Q: What is the target, and where does the binder sit?

A: It is a HAT C-terminal dimerisation domain-containing protein from Brassicaceae, possibly just one domain of it. A 69-residue minibinder lays two helices along a mostly helical site with exposed hydrophobic side chains. All structures and outcomes here are model predictions, untested by experiment.

Q: The target sequence is MEDDFIDPRKPRKKTNITNLHHYQVNCFYTVLDMELQEFNGRFNEVNSELLVCRSALSPTASFCEFDKEKLLRLAKFYPEDFSVMECISLKQQLDIYIDNVRGDERFADLKHLGDLSRLMVETKKHLSQPLVYRLLKLSLT

The starting binder is NPAEPKFKEAARKEEMARRMTIRAFKNGNSTLFRTYRGFFYNWRSVRMRYAMGMKIVERIEAEEERLHH

Here is the predicted structure of the unmutated complex.
Amino acid sequence: MEDDFIDPRKPRKKTNITNLHHYQVNCFYTVLDMELQEFNGRFNEVNSELLVCRSALSPTASFCEFDKEKLLRLAKFYPEDFSVMECISLKQQLDIYIDNVRGDERFADLKHLGDLSRLMVETKKHLSQPLVYRLLKLSLT
Amino acid sequence: NPAEPKFKEAARKEEMARRMTIRAFKNGNSTLFRTYRGFFYNWRSVRMRYAMGMKIVERIEAEEERLHH
């Protein structure tokens, strides 16, 4: 009569109401945990896309990471700075830009976007390829 | 409370998204503004629901203590 399962003098370890509330809270937290993971994943995808697209501006190793399509995608993250017509023009400027800087010894040993930006101004390439320079400046902020 | 670390994580990410939203607005970047604003509201919703769950657990535990004392 005095064992823990049927002893009326001991408090019940849990009531049916308490067990239901713990179950409801655990299900509630399970849904929230799934949502947290989903939003983390989506956020990382956006940041990875920006990082990958920005890397295509790098002057490192004679612009070895240059990728026109990534830079066109990057420009679409700045719709207030690039109209539809300017994106079309940017495509043409990028073709001219990459051949120009790869053929210019002054750009051969750059490693950082800041140095690239300064050298474009010094050599007046910011006037020749203004949309490329605009994209570079936006990427530095 | 075992939800507290996740509540704090959601709050931290909510604040980060808020700052990124403001930066996108100042830069005039409507695409990133809408994207980061979406993350801000998503993180805020998660934070608020963790906070609600923590209050519910506190009530359950207080009722358990009252019934056993």
């Amino acid at each position: 009569m005095e064992d823990d399962f049927i002893d009326p003098r001991k408090p019940r370890k849990k009531t049916n109401i308490t067990n239901l509330h713990h179950y409801q809270v655990n299900c509630f937290y399970t849904v929230l945990d799934m949502e947290l993971q989903e939003f983390n994943g989506r956020f990382n995808e956006v940041n990875s896309e920006l990082l990958v697209c920005r890397s295509a501006l790098s002057p490192t190793a004679s612009f070895c990471e240059f990728d026109k399509e990534k830079l066109l995608r990057l420009a679409k993250f700045y719709p207030e700075d690039f109209s539809v017509m300017e994106c079309i023009s940017l495509k043409q400027q990028l073709d001219i830009y990459i051949d120009n800087v790869r053929g210019d010894e002054r750009f051969a040993d750059l490693k950082h976007l800041g140095d690239l930006s300064r050298l474009m101004v010094e050599t007046k390439k910011h006037l020749s390829q203004p949309l490329v320079y605009r994209l570079l400046k936006l990427s530095l902020t | 409370n075992p939800a507290e670390p996740k509540f704090k994580e959601a709050a931290r990410k909510e604040e980060m998204a808020r700052r990124m939203t403001i930066r996108a607005f100042k830069n005039g970047n409507s695409t990133l503004f809408r994207t980061y604003r979406g993350f801000f509201y998503n993180w805020r919703s998660v934070r608020m629901r963790y906070a609600m769950g923590m209050k519910i657990v506190e009530r359950i535990e207080a009722e358990e203590e009252r019934l056993h004392h």

Each step mutates the template, the best design so far. What comes of p.Met16Glu, p.Asn42Asp and p.Trp43Tyr?

A: Predicted affinity rises, and this becomes the template. Tyr43 keeps tryptophan's packing on the target's Leu36, Phe39 and Asn40, adds target Phe43, and hydrogen-bonds to Asn40 and nearby backbone. Asp42 gains a salt bridge to target Arg42, while Glu16 touches target Phe43 as methionine did. The new polar contacts plausibly help, though no mutation is isolated.

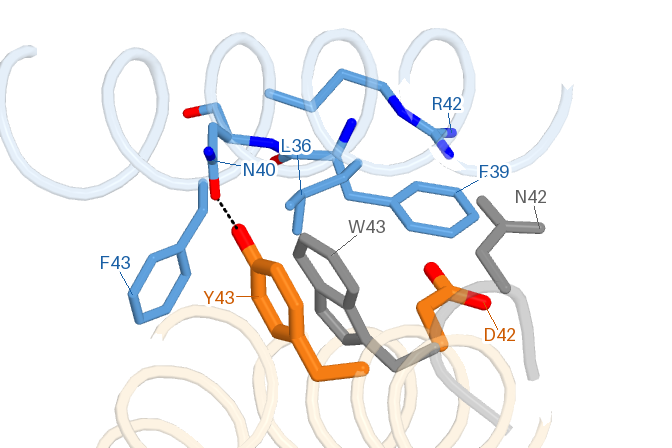
p.Trp43Tyr and p.Asn42Asp near target Phe39, Asn40 and Arg42, with old side chains gray, new ones orange and target residues blue. Here and below, any dashes link polar atoms that lie close in one sampled model; the text counts only contacts that most of the models share.

Q: What about p.Tyr36Gln, p.Phe39Val and p.Tyr50Phe?

A: Predicted affinity falls sharply, and the binder cannot be placed reliably. In the template, Tyr36 and Phe39 both lie against target Phe43, and Tyr50 hydrogen-bonds to target Asp33. Losing two rings and a hydroxyl together may remove too much support.

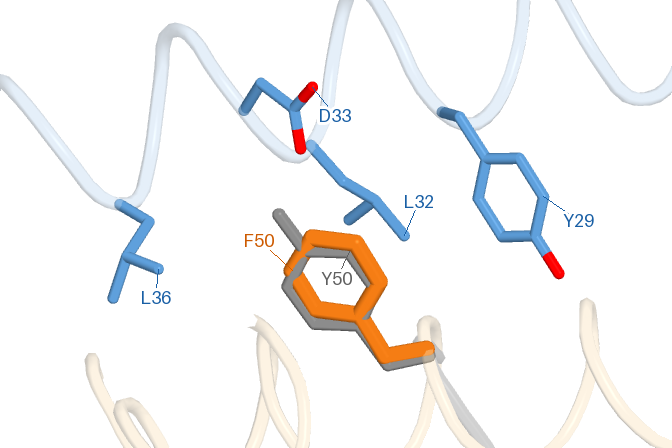
p.Tyr50Phe, laid onto the template's pose, near target Tyr29, Leu32, Asp33 and Leu36.

Q: And p.Phe39Val with p.Tyr43Leu?

A: There is a large fall in predicted affinity. Val39 retains target Phe43 but no longer reaches target Arg42 or Val46. Leu43 touches only target Phe39 and has no hydroxyl to hydrogen-bond with. Both seem too small for this surface.

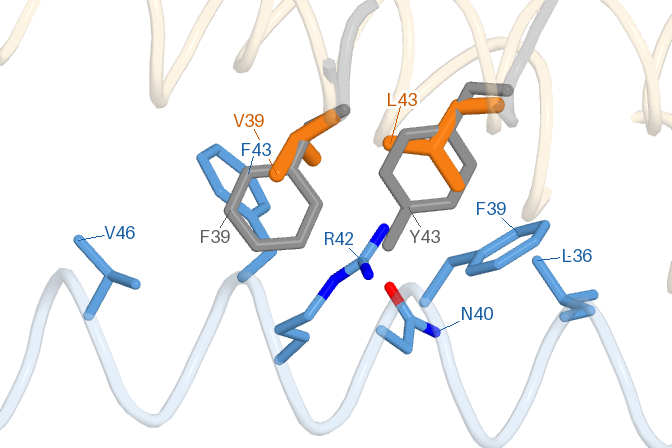
p.Tyr43Leu and p.Phe39Val around target Phe39, Asn40, Phe43 and Val46.

Q: How do p.Val46Tyr, p.Ile56Met and p.His68Met fare?

A: Predicted affinity falls. Tyr46 adds contacts with target Leu32 and Glu35, and Met56 with target Phe28, while position 68 stays clear. However, the binder's Tyr43 loses its hydrogen bonds to the target backbone, so the new ring may disturb its neighbour.

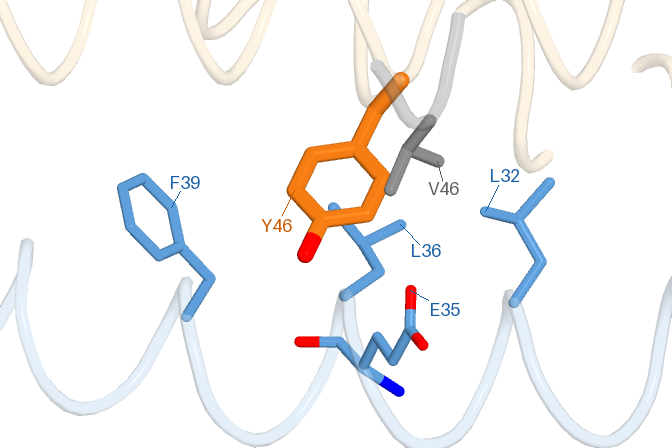
p.Val46Tyr beside target Leu32, Glu35, Leu36 and Phe39.

Q: What happens with p.Phe39Val, p.Gly53Trp and p.Met54Glu?

A: Predicted affinity falls steeply. Val39 again reaches only target Phe43. Trp53 meets target Val25, Phe28 and Tyr29, but the backbone hydrogen bonds from positions 53 and 54 to that tyrosine disappear. Bulk may prevent a close approach here.

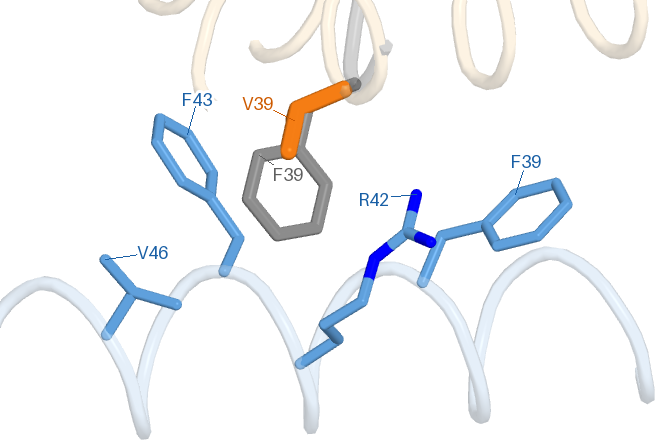
p.Phe39Val near target Phe39, Arg42, Phe43 and Val46.

Q: What do p.Thr31Lys and p.Arg49Ala do?

A: They raise predicted affinity, and both enter the template. Thr31 only grazed the target; the longer lysine lies along target Phe77 and Pro79 and hydrogen-bonds to the backbone of Lys76. The binder's Asn29 and Leu32 also engage Phe77. Ala49 still touches target Leu32 but gives up a salt bridge to Glu35, a loss the new contacts may outweigh.

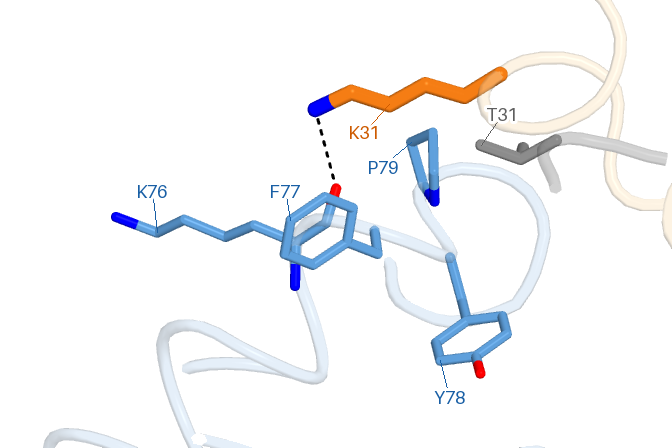
p.Thr31Lys beside target Lys76, Phe77, Tyr78 and Pro79.

Q: And p.Asn27Ala with p.Tyr50Thr?

A: Predicted affinity falls a long way. Tyr50 spanned target Tyr29, Leu32 and Leu36 and hydrogen-bonded to Asp33, whereas threonine merely brushes Leu32, probably leaving a gap. Ala27 also loses a hydrogen bond to target Thr141.

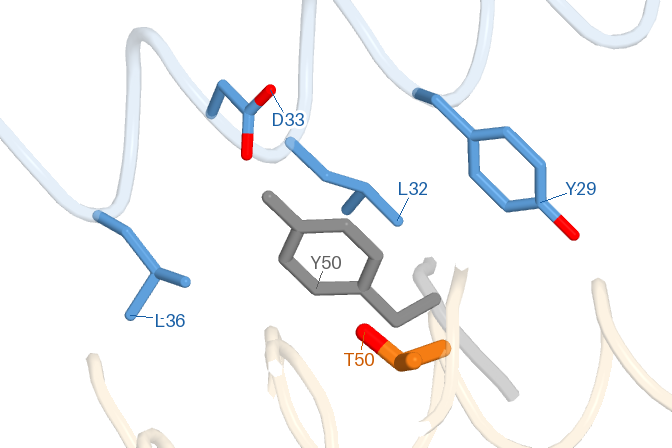
p.Tyr50Thr near target Tyr29, Leu32, Asp33 and Leu36.

Q: What follows from p.Asn1Tyr and p.Tyr43Lys?

A: A marked fall in predicted affinity, although Tyr1 settles against target Tyr29. Lys43 still hydrogen-bonds to target Asn40 but loses Leu36 and the bonds to the target backbone. A flexible, charged chain seems a poor substitute for the ring.

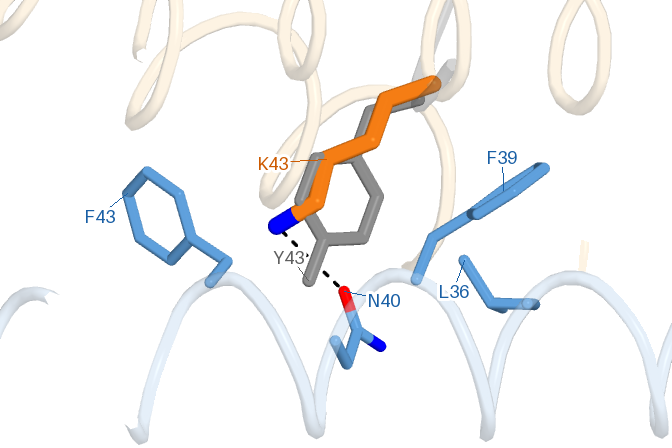
p.Tyr43Lys among target Leu36, Phe39, Asn40 and Phe43.

Q: How about p.Ala10Arg and p.Gly53Phe?

A: Predicted affinity falls. Arg10 reaches target Leu36 and Phe53 meets target Val25 and Phe28, but glycine's backbone hydrogen bond to target Tyr29 goes, as does binder Glu9's bond to Asn40. As with tryptophan, a ring at 53 may hold the helices apart.

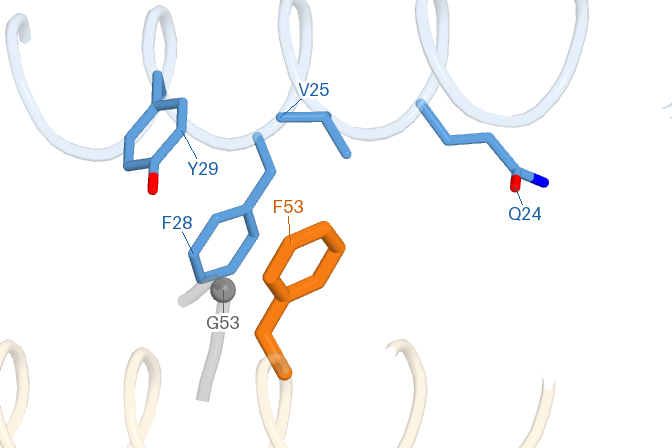
p.Gly53Phe near target Gln24, Val25, Phe28 and Tyr29.

Q: And p.Arg23Lys with p.His69Gln?

A: Predicted affinity holds about level, so the template stays. Neither original residue had a lasting contact; Lys23 only skims target Thr141, and Gln69 remains uninvolved.

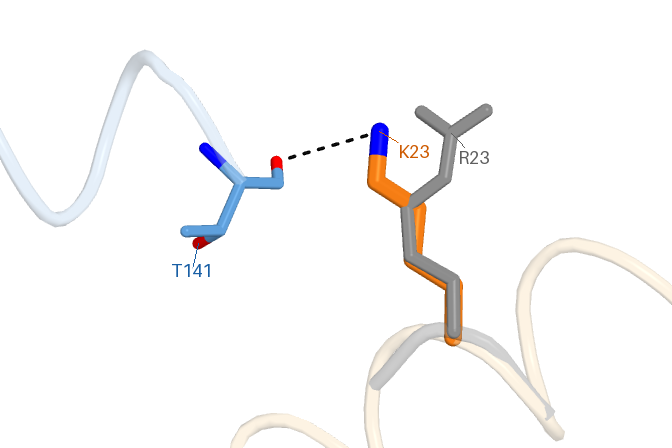
p.Arg23Lys near target Thr141.

Q: What is the result of p.Ala3Gly, p.Lys13Gln and p.Tyr50Leu?

A: Predicted affinity is essentially unchanged, and the template stands. Gly3 largely lets go of target Tyr29, while Gln13 stays on target Phe43 and adds a hydrogen bond to Asn40. Leu50 loses target Asp33 and Leu36 but still covers Tyr29 and Leu32. Hydrophobic bulk may suffice there, or Gln13 may offset a loss.

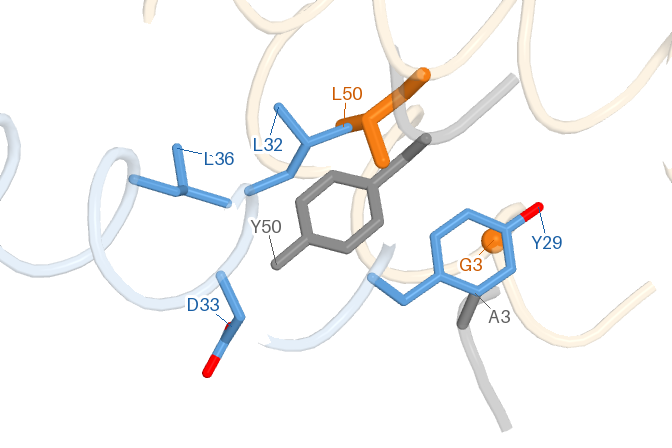
p.Tyr50Leu and p.Ala3Gly near target Tyr29, Leu32, Asp33 and Leu36.

Q: What about p.Lys13Gln with p.Thr35Ile?

A: Predicted affinity rises, and the pair is carried forward. The contacts do not explain it: position 13 still touches target Phe43, and 35 target Val46. Isoleucine may suit that valine better than polar threonine does, but neither mutation is tried alone.

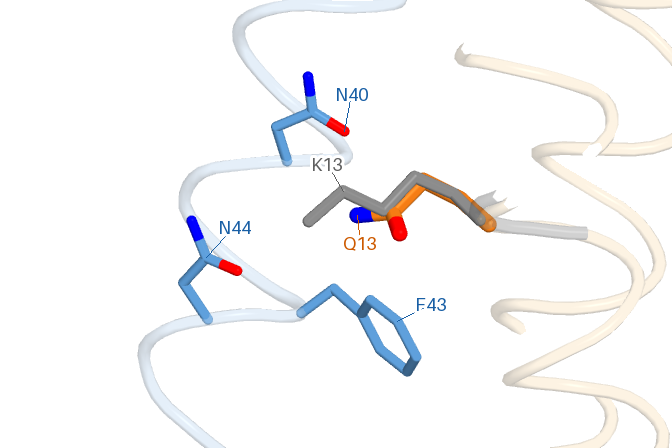
p.Lys13Gln beside target Asn40, Phe43 and Asn44.

Q: And p.Asn1His, p.Ala3Asn and p.Val46Asp?

A: Predicted affinity falls heavily, and the binder shifts. His1 and Asn3 both touch target Tyr29. Valine sat against target Leu36 and Phe39, and Asp46 keeps only the latter. A charge in this hydrophobic patch is the likeliest cause.

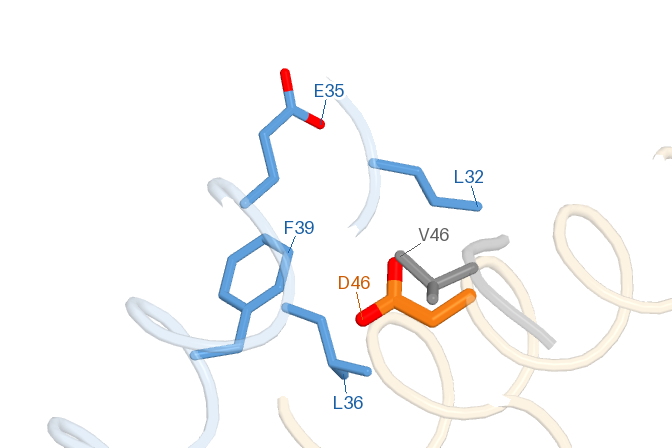
p.Val46Asp near target Leu32, Glu35, Leu36 and Phe39.

Q: How do p.Lys31Thr and p.Ile60Glu turn out?

A: They lower predicted affinity. Thr31 loses the hydrogen bond to target Lys76 and most contact with Phe77 and Pro79. Glu60 gains a hydrogen bond to target His21 but leaves His22, as does the binder's Glu64. Either site could be responsible.

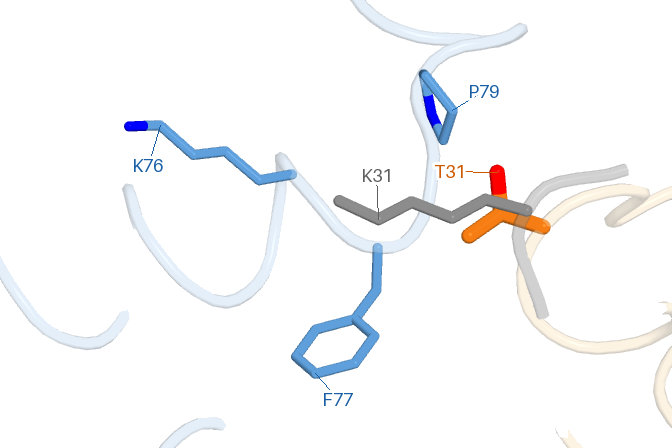
p.Lys31Thr beside target Lys76, Phe77 and Pro79.

Q: What of p.Glu16Ile, p.Arg23Ile and p.Phe39Leu?

A: Predicted affinity falls. Ile16 remains on target Phe43, and Ile23 loses a faint contact with target Thr141. Leu39 keeps target Arg42 and Phe43 but misses Val46, suggesting that it only partly replaces the ring.

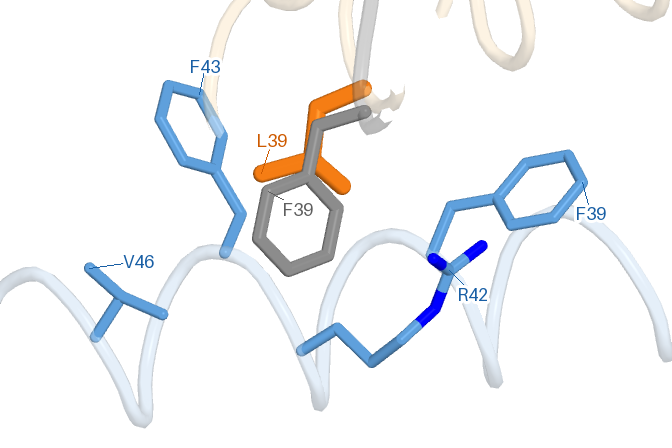
p.Phe39Leu near target Phe39, Arg42, Phe43 and Val46.

Q: And p.Gln13Phe with p.Leu32Met?

A: The fall in predicted affinity is large. Phe13 keeps target Phe43 and adds Asn40, while Met32 touches target Phe77 as leucine did. Nothing in these contacts accounts for the drop.

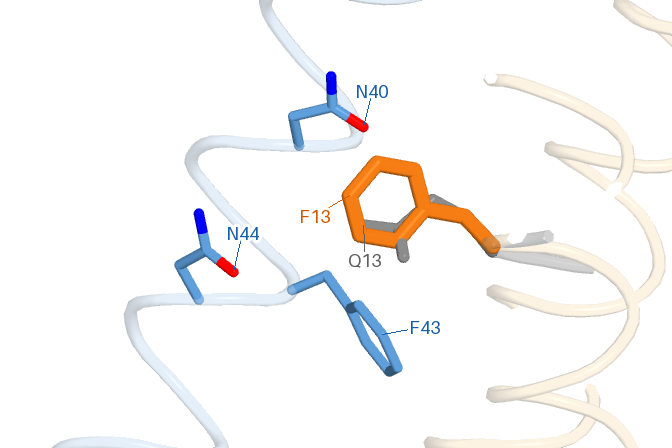
p.Gln13Phe beside target Asn40, Phe43 and Asn44.

Q: What happens with p.Asn1Val and p.Tyr50Arg?

A: Predicted affinity falls. Val1 loses a faint touch on target Tyr29. Arg50 makes a backbone hydrogen bond to that tyrosine but abandons the packing on it, Leu32 and Leu36, and forms no salt bridge with target Asp33. This spot appears to prefer hydrophobic bulk.

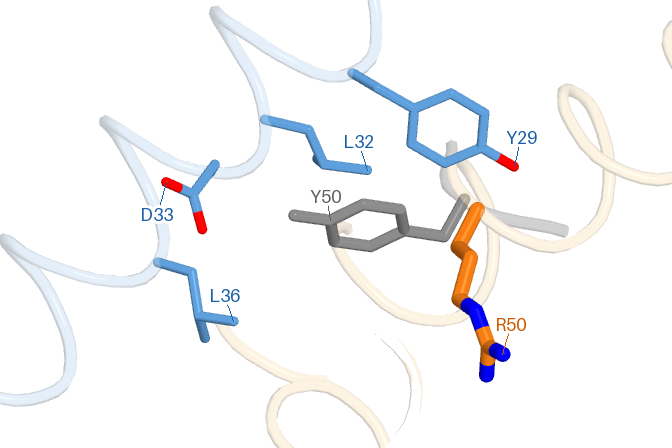
p.Tyr50Arg near target Tyr29, Leu32, Asp33 and Leu36.

Q: Which design is best overall?

A: The template carrying p.Lys13Gln, p.Met16Glu, p.Thr31Lys, p.Thr35Ile, p.Asn42Asp, p.Trp43Tyr and p.Arg49Ala. Its predicted affinity is far above the start's, and its interface is modelled with confidence. Its sequence is NPAEPKFKEAARQEEEARRMTIRAFKNGNSKLFRIYRGFFYDYRSVRMAYAMGMKIVERIEAEEERLHH

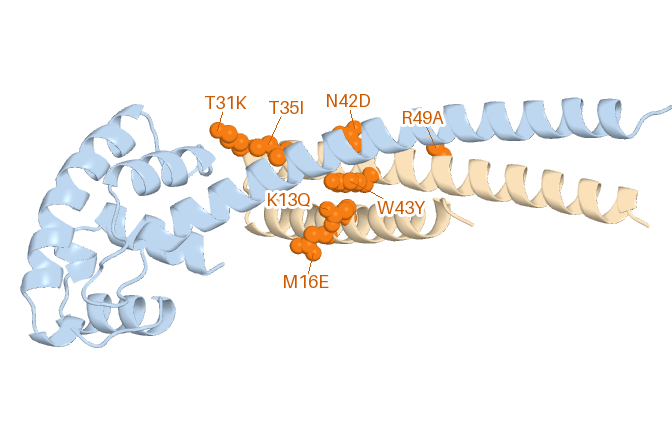
The final complex, with the target pale blue, the binder pale orange and side chains that differ from the start as orange spheres.

Q: What does this target want from a binder?

A: The predictions favor a second helix that covers the target's hydrophobic stripe from Tyr29 to Val46, though every mutation is judged alongside others. On the binder, they favor phenylalanine at 39, against target Phe43 and Val46, and tyrosine at 43, which combines packing with hydrogen bonds around target Asn40. Position 46 suits a compact nonpolar residue. Position 50 suits a large one, with tyrosine retained and leucine tolerated in one combination, and glycine at 53 lets the backbone approach target Tyr29.

Around this core, the favored design has Lys31 reaching target Lys76 and Phe77, Ile35 on target Val46, Tyr36 and Gln13 on target Phe43, and Ile60 on target His21 and His22. The predictions discourage smaller side chains at 39, leucine or lysine at 43, charge or bulk at 46, threonine or arginine at 50, and rings at 53, even when those rings add contacts.